A two-helix minibinder against cysteine dioxygenase

The site on cysteine dioxygenase from an Acidimicrobiaceae bacterium is mostly polar. Its strands and loops mix histidines, arginines and acidic side chains with a few prolines and aliphatic groups. A binder has to displace water from this surface and make up for the lost hydration through packing and polar contacts of its own.

Target sequence: MSDSRLLRRIVDPVRRLYAEDMPEPELWSRISDVLEAALADPELKAAARDWPKSHDRTNNRYTNLLFYEDPDFGFVVNGLVKDETGRTPVHDHGHAWVAYGLLEGAETVLRYRDPAGAASVLEPDEEISLTIGEVDLVPPWTFHAEQAETDRTVAVMVRSARVGKFAHRRLNPDTGETHDHPGPHQIPYDL

Starting binder sequence: SKVEEFLEELERIAKAIIDFGKEITKDPNLDKKIKFDIEHFIDLLGSMVDIFAYDTREELKKQ

Folding the sequences together gives this model.
């Protein structure tokens, strides 16, 4: 298990917050503050220069670096390196909370309301400009898409659960239909 | 091993399907629903194959 100072700067406060047994919205607001403070650490930005791009033996750009999985509370800490501009599919994270922090680059996050029905065309109902040092907090069952605006985008995330073992949903905004997806692949990486 | 040969072949075939699907979705005249369904399918295929191959290789290391 990695014991790096950078990792502990996130993990130790998050573990303390989990132990306080507060309501999840308050917990995740506080976790977002922890992540925001960690993003300000110049050593984290320096370490991220060496992070591998999303590895994709089949050209799938969803691969995340797994820095930590908590054995008691189940939260995870991830890294992600995107090496081109582009928009993700419209998706949610199922039952998981995700605090998504931008370490390098710029992104536009598009939020969608829950589908009204199969025949509805959905437009984004909120745009969030995310710049270096900012955190987007995504609650469970919240449909969104991320548009990378820069050639290199680097993110750090805290998730309430390790993805790949439960369904995320993809949304077709033209029809309102949803489809199950396991979410991004996770590859262990020492921070 | 025969398992590693299987994984390599699975990954090769999946990549070919994904690459072809991406090429199809570049057609600006493609029906929007079909475009979405193809994009979703190849996204799902890639994720499932990558997860399966990674987990299987990790299990082989325990041999």

Every structure and outcome here comes from computation, and no affinity has been measured. At the start, the binder's second helix lies along the target from Arg170 to Pro188, and both helices reach the target loop around Thr58. Each mutant is made from the running best, initially the starting design, and compared with it.

The first mutant is His40Phe, in the second helix, where the histidine rests on target Arg170 and His179. The substitution is predicted to be very helpful, and the mutant becomes the running best. Phe40 keeps those neighbors and adds target His181, although binder Ser47 loses its hydrogen bond to that residue. A larger, nonpolar ring probably covers this patch better and sheds water more easily.

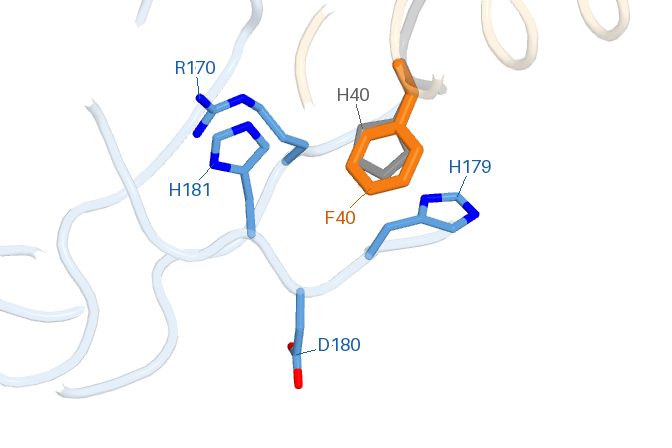
His40Phe beside target Arg170, His179 and His181, with the old side chain gray, the new one orange and target residues blue. In every panel, a dashed line is a polar contact in that particular model; the text follows the consensus of the predictions, so the two can differ.

Phe40Ile is paired with Tyr54Phe, farther along the helix, where tyrosine lies against target His185, Ile187 and Pro188; Phe40 covers the Arg170 patch just described. By the model, this mutant is far less likely to bind, and it has no reliable placement on the target. Losing the flat ring at 40 or the hydroxyl at 54 could be responsible.

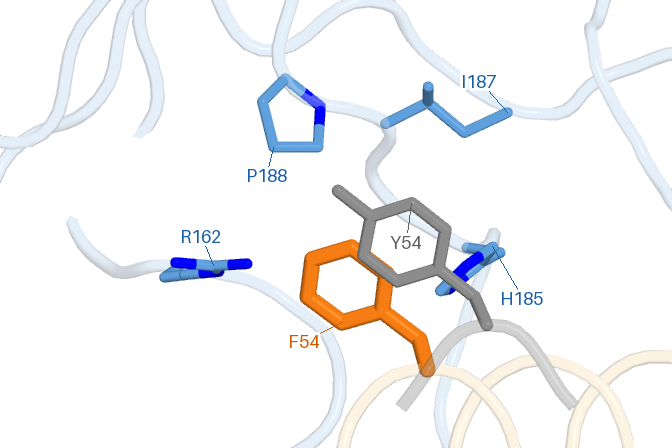
Tyr54Phe with target His185, Ile187 and Pro188.

Asp43Gln and Leu44Val alter the middle of the second helix. Asp43 forms a salt bridge with target Arg170 and a hydrogen bond with His181, while Leu44 touches target His181 and Pro182. The pair is expected to hurt badly. No dependable complex emerges, perhaps because glutamine lacks the charge, or because valine is shorter and less suited to a helix.

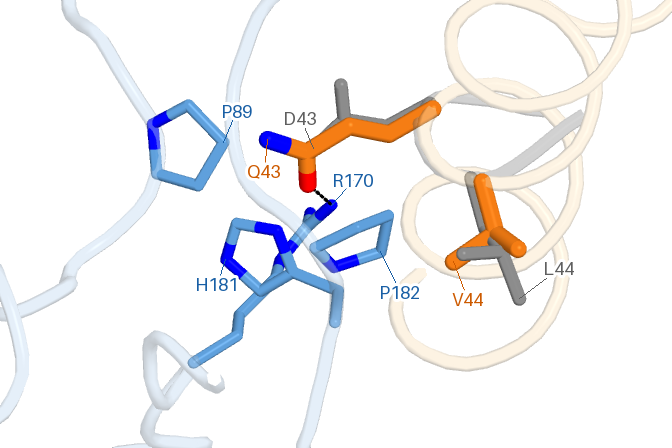
Asp43Gln and Leu44Val near target Arg170, His181 and Pro182.

Next come Gly46Asp and Ile51His. The glycine backbone hydrogen-bonds to target Thr58, and the isoleucine leans on target His185. The combination is computed to be about neutral and is not kept. Asp46 also bonds to Thr58, while His51 stays against His185 and bonds to the backbone of target Gly183. These polar contacts may only repay the cost of dehydrating them.

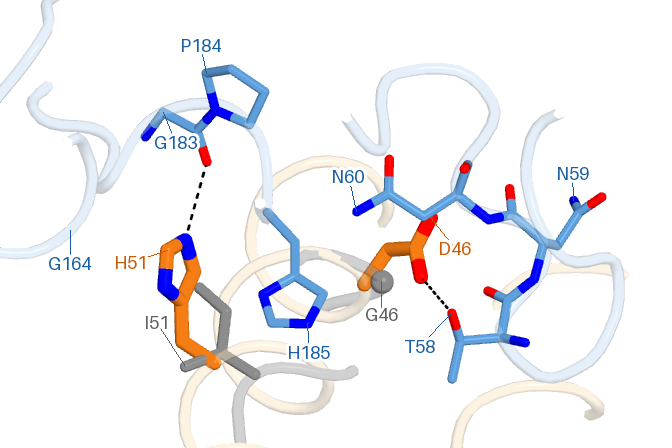
Gly46Asp and Ile51His with target Thr58, Gly183 and His185.

Glu11Ala and Lys22Gln in the first helix accompany Leu44Asn. Glu11 makes a salt bridge with target Arg57, Lys22 grazes target Asn59, and Leu44 sits on target His181 and Pro182. Together they are predicted to be harmful. Ala11 and Gln22 hardly reach the target, while Asn44 keeps His181 and bonds to the backbone of target Asp180. The lost salt bridge or reduced nonpolar contact may outweigh that bond.

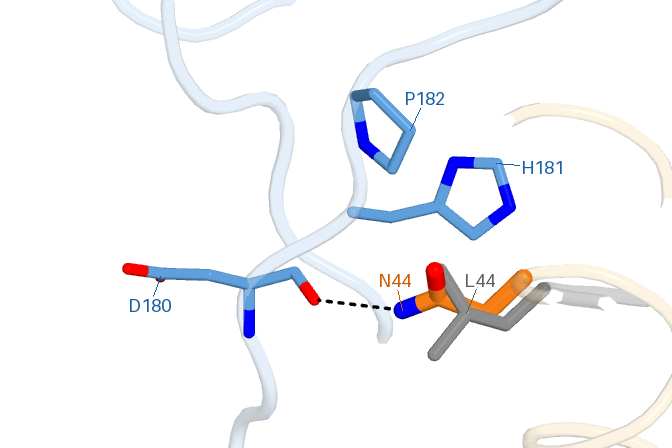
Leu44Asn beside target Asp180, His181 and Pro182.

Phe36Met replaces a ring lying across target Leu171, Asn172 and His179, and Ser47Ala removes a hydroxyl now bonded to target Asn60. A large reduction in affinity is expected. The model cannot place this mutant with confidence; flexible methionine may be a poor substitute for the ring, though the serine could matter too.

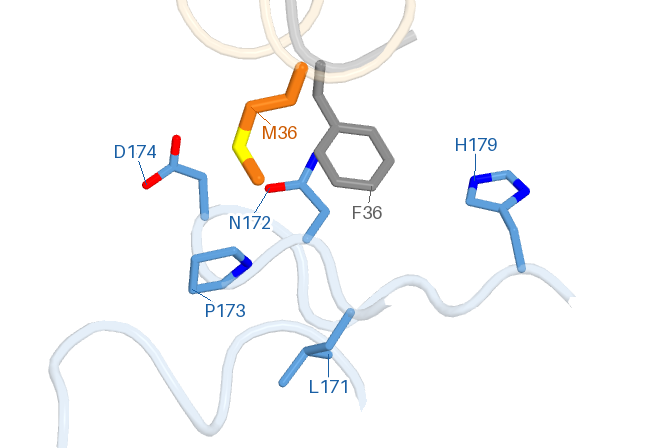
Phe36Met with target Leu171, Asn172 and His179.

Another mutant combines Asp19Lys, Phe36Ser and Tyr54Gln. Asp19 only brushes target Asn59, whereas the rings cover the target patches around Leu171 and His185. The set is computed to be strongly unfavorable. Lys19 has no lasting partner, Ser36 hydrogen-bonds to target Asn172, and Gln54 bonds to target His185 and the Gln186 backbone. Binder Phe40 also loses target His181. The new bonds seem not to replace broad aromatic packing.

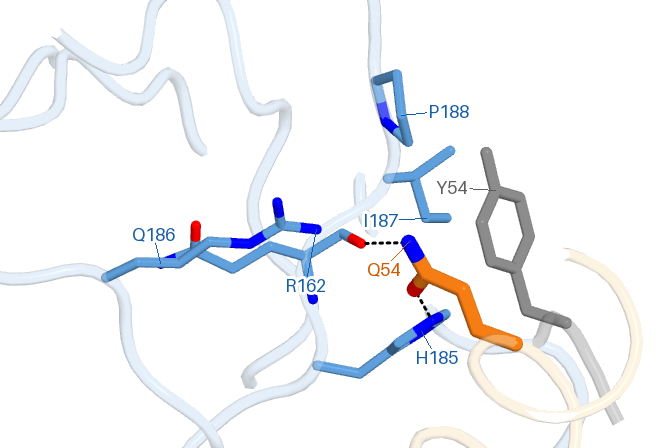
Tyr54Gln among target His185, Gln186, Ile187 and Pro188.

Ser47Tyr and Ile51Val change the serine bonded to target Asn60 and the isoleucine on target His185. This pair is expected to enhance affinity, and both substitutions enter the running best. Tyr47 stretches along the target from His181 through His185, while Val51 retains His185. Binder Asp37 gains a hydrogen bond to target His179 but sits near the like-charged Glu177. Aromatic rings pack well against proline and histidine, so tyrosine is a plausible contributor, though it is not tested alone.

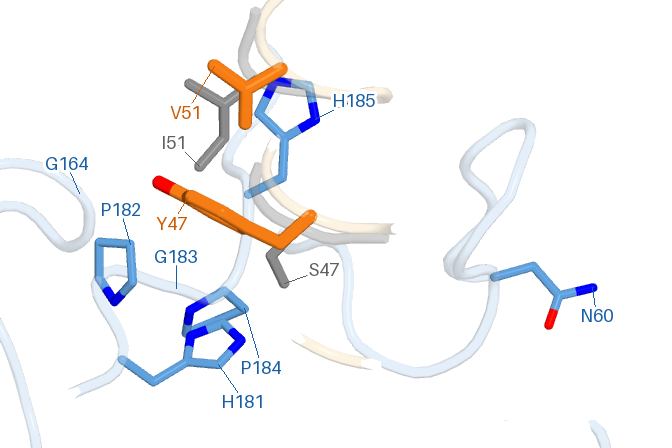
Ser47Tyr and Ile51Val along target His181 through His185.

Glu11His replaces the glutamate that pairs with target Arg57 and now also touches Thr58. It is predicted to be harmless but no improvement, so Glu11 stays. His11 contacts both residues and hydrogen-bonds to Thr58, which loses its bond to binder Gly46. Binder Glu8 takes over the salt bridge, which may explain the even trade.

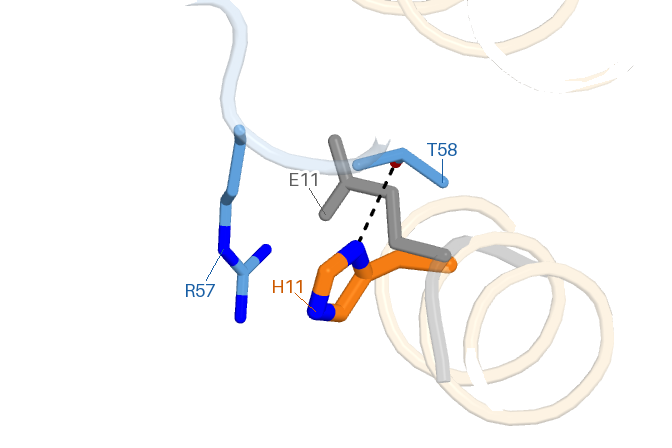
Glu11His next to target Arg57 and Thr58.

Asp37His, Asp43Ser and Val51Tyr arrive together. Asp37 bonds to target His179, Asp43 engages target Asn59 and Arg170, and Val51 touches target His185. Binding becomes much less likely, by the model. His37 has no stable contact, Ser43 hydrogen-bonds to target Arg170 and His181, and Tyr51 reaches target Gly164 and Gly183 through His185. Binder Lys33 also loses its salt bridge to target Glu177. The lost charge pairs may cost more than the tyrosine adds.

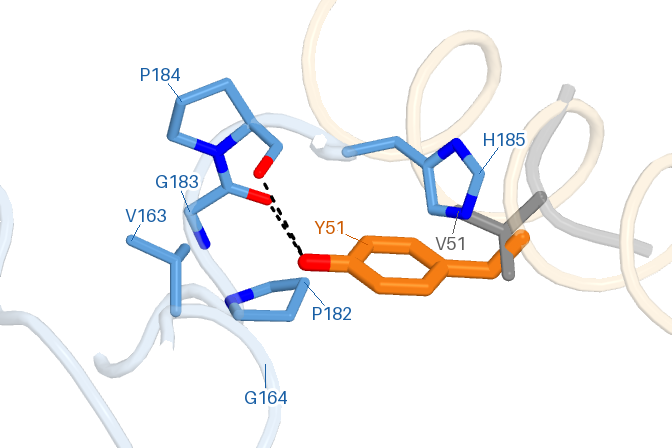
Val51Tyr with target Gly164, Gly183, Pro184 and His185.

The next mutant carries Glu11Tyr, Lys15His and Ile42Glu. Glu11 pairs with target Arg57, Lys15 skims target Arg57 and Thr58, and Ile42 has no regular target contact. The combination is expected to help and becomes the running best. Tyr11 lies against Arg57, which now pairs with binder Glu8, and His15 touches and hydrogen-bonds to Thr58. Glu42 stays off the interface. A better fit to this target loop is a reasonable explanation, but no single substitution can be credited.

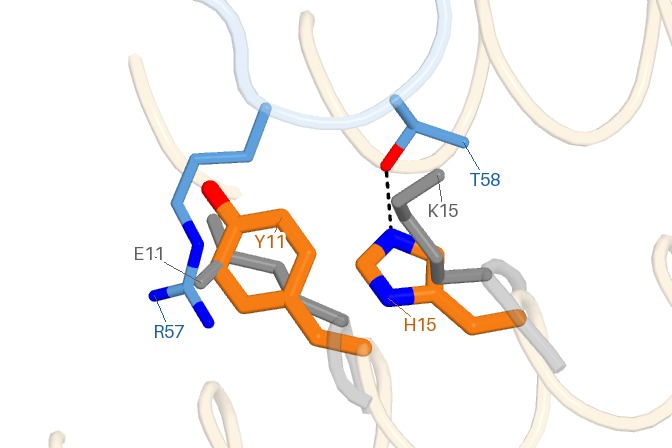
Glu11Tyr and Lys15His beside target Arg57 and Thr58.

Met48Gln changes a second-helix residue with no consistent target partner. It is computed to be highly unfavorable, leaving no trustworthy model of the complex. Interface contacts do not explain this. Methionine may support packing between the binder's helices, where a polar amide would fit poorly.

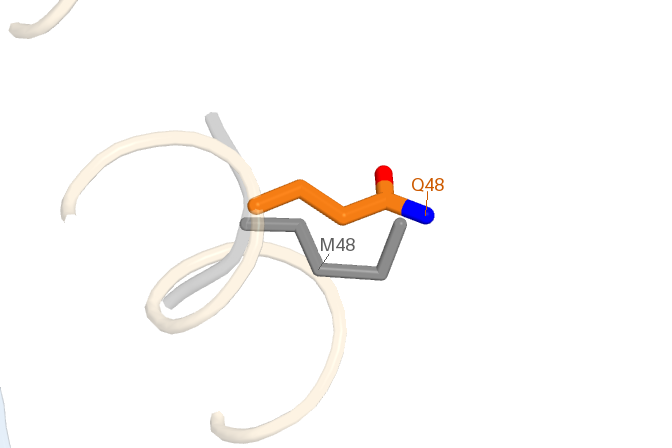
Met48Gln, with no target residue close enough to draw.

Val49Thr swaps a methyl group for a hydroxyl on a side chain that scarcely meets target Thr58. This small change is predicted to be very harmful. Thr49 makes no persistent contact, and binder Asp37 and the Asp43 backbone lose hydrogen bonds to target His179 and Asn59, although binder Tyr54 gains target Pro188. Such scattered effects suggest a shift in how the helices sit.

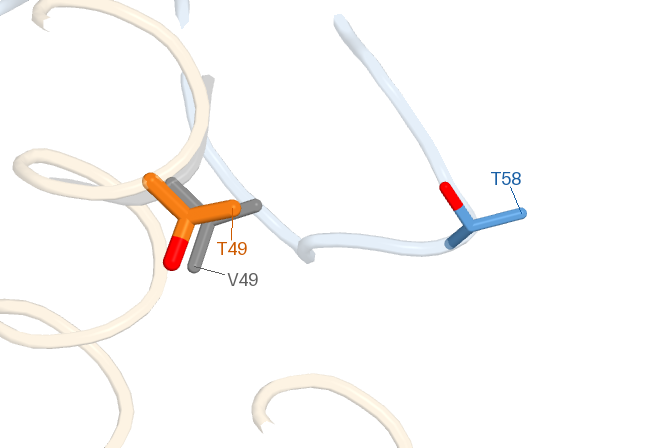
Val49Thr near target Thr58.

Lys2Leu, at a position with no steady target partner, is combined with Val49Thr at the fringe of target Thr58. Affinity is expected to fall sharply. Neither new side chain holds a target contact, and binder Glu8 and His15 lose their polar links to target Arg57 and Thr58. Given its effect alone, Thr49 probably accounts for the loss.

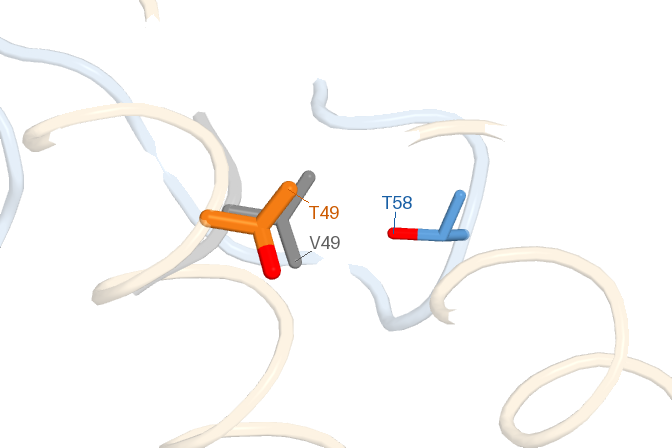
Val49Thr in the double mutant, with target Thr58.

Tyr11Ala, Phe40Met and Asp43Leu span both helices. Tyr11 rests on target Arg57, Phe40 covers target Arg170 and His179 through His181, and Asp43 links target Asn59, Arg170 and His181. The model makes this mutant far less likely to bind and finds no settled arrangement. Removing the rings and the charge together probably strips away too much, though their shares cannot be separated.

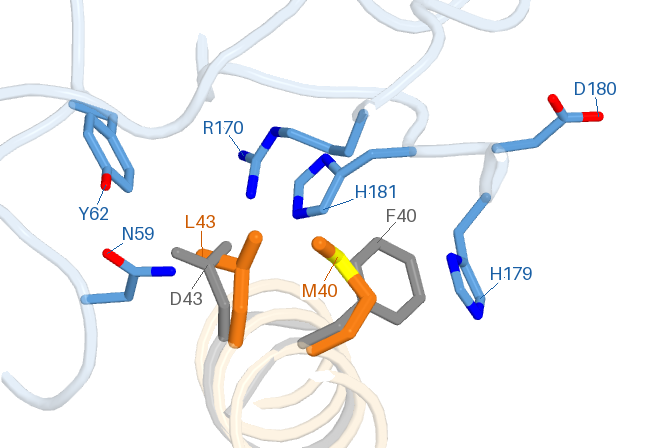
Phe40Met and Asp43Leu, laid onto the earlier design's pose, with target Asn59, Arg170, His179 and His181.

Arg57Gln neutralizes a binder arginine that lies near the target's own Arg57. Predicted affinity is essentially unchanged, and the running best keeps arginine. Gln57 has no stable target contact, so the repulsion it removes may be weak or screened by water.

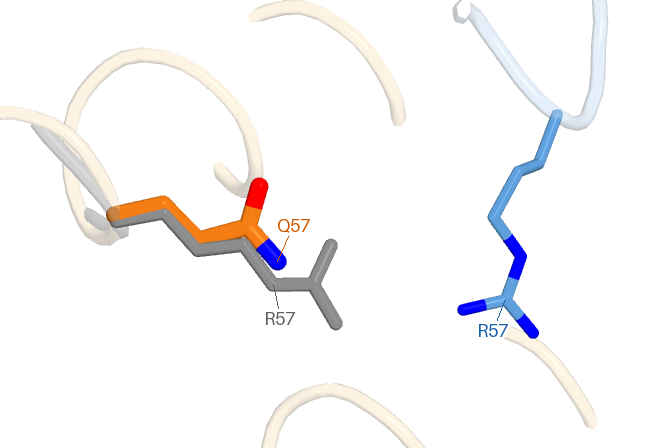
Binder Arg57Gln with target Arg57.

Glu8Trp and Asp43Leu replace the acids paired with target Arg57 and Arg170, respectively. They are expected to hurt severely, and the binder's position becomes uncertain. Neither hydrophobic side chain can form a salt bridge, and leucine also lacks the aspartate's hydrogen-bonding groups, which may explain the result.

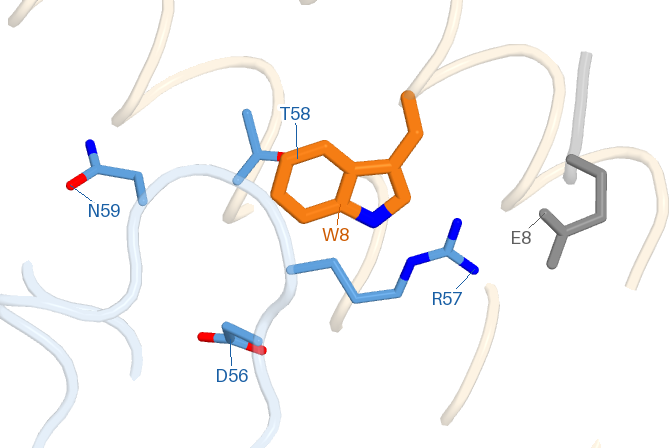
Glu8Trp, laid onto the earlier design's pose, near target Asp56 through Asn59.

Ile18Met alters a first-helix residue in faint contact with target Thr58, while Asp43Lys reverses the charge facing target Arg170. This mutant is computed to be very unfavorable and yields no credible bound structure. Repulsion between lysine and arginine is a likely factor, although methionine may contribute.

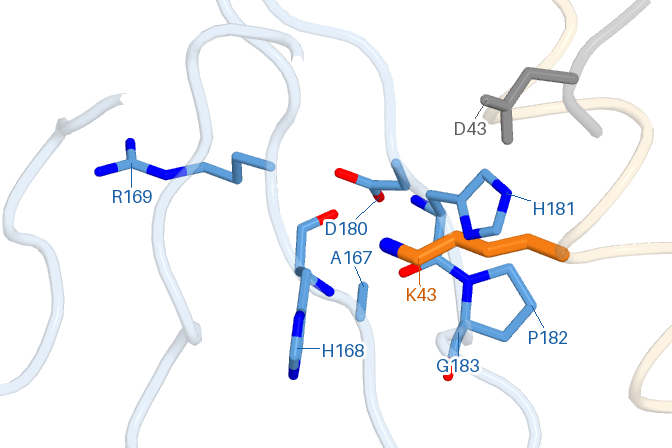
Asp43Lys, laid onto the earlier design's pose, near target Arg169, Asp180 and His181.

The overall best design carries Glu11Tyr, Lys15His, His40Phe, Ile42Glu, Ser47Tyr and Ile51Val. By the model it is far more likely to bind than the start, and its interface is predicted with confidence.

Final binder sequence: SKVEEFLEELYRIAHAIIDFGKEITKDPNLDKKIKFDIEFFEDLLGYMVDVFAYDTREELKKQ

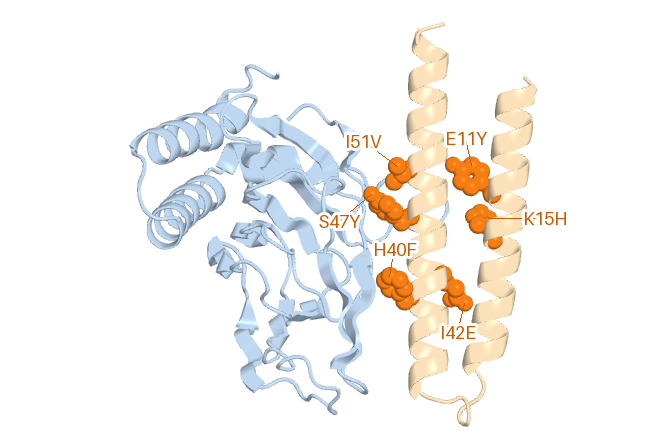
The whole final complex, with the target pale blue, the binder pale orange and side chains that differ from the start as orange spheres.

The predictions favor a row of aromatic side chains on the binder's second helix: Phe36 on target Leu171 and His179, Phe40 on target Arg170 and His179 through His181, Tyr47 along target His181 through His185, and Tyr54 on target His185 and Ile187. Only the benefit of Phe40 is isolated. Amid these rings they favor Asp43, which pairs with target Arg170 and bonds to Asn59 and His181. Every mutant lacking it fares far worse, though each carries other substitutions.

At the target loop around Arg57 and Thr58, the favored design offers an acid at binder position 8, tyrosine at 11 and histidine at 15. Binder Asp50 also bonds to this loop and Lys33 pairs with target Glu177, but neither is varied. The predictions further favor keeping Met48 and Val49 nonpolar despite their minimal target contact and, less certainly, keeping Leu44. They argue against trading interface rings for small or flexible side chains, removing the charge at 43, and adding hydrogen bonds at the expense of packing or salt bridges.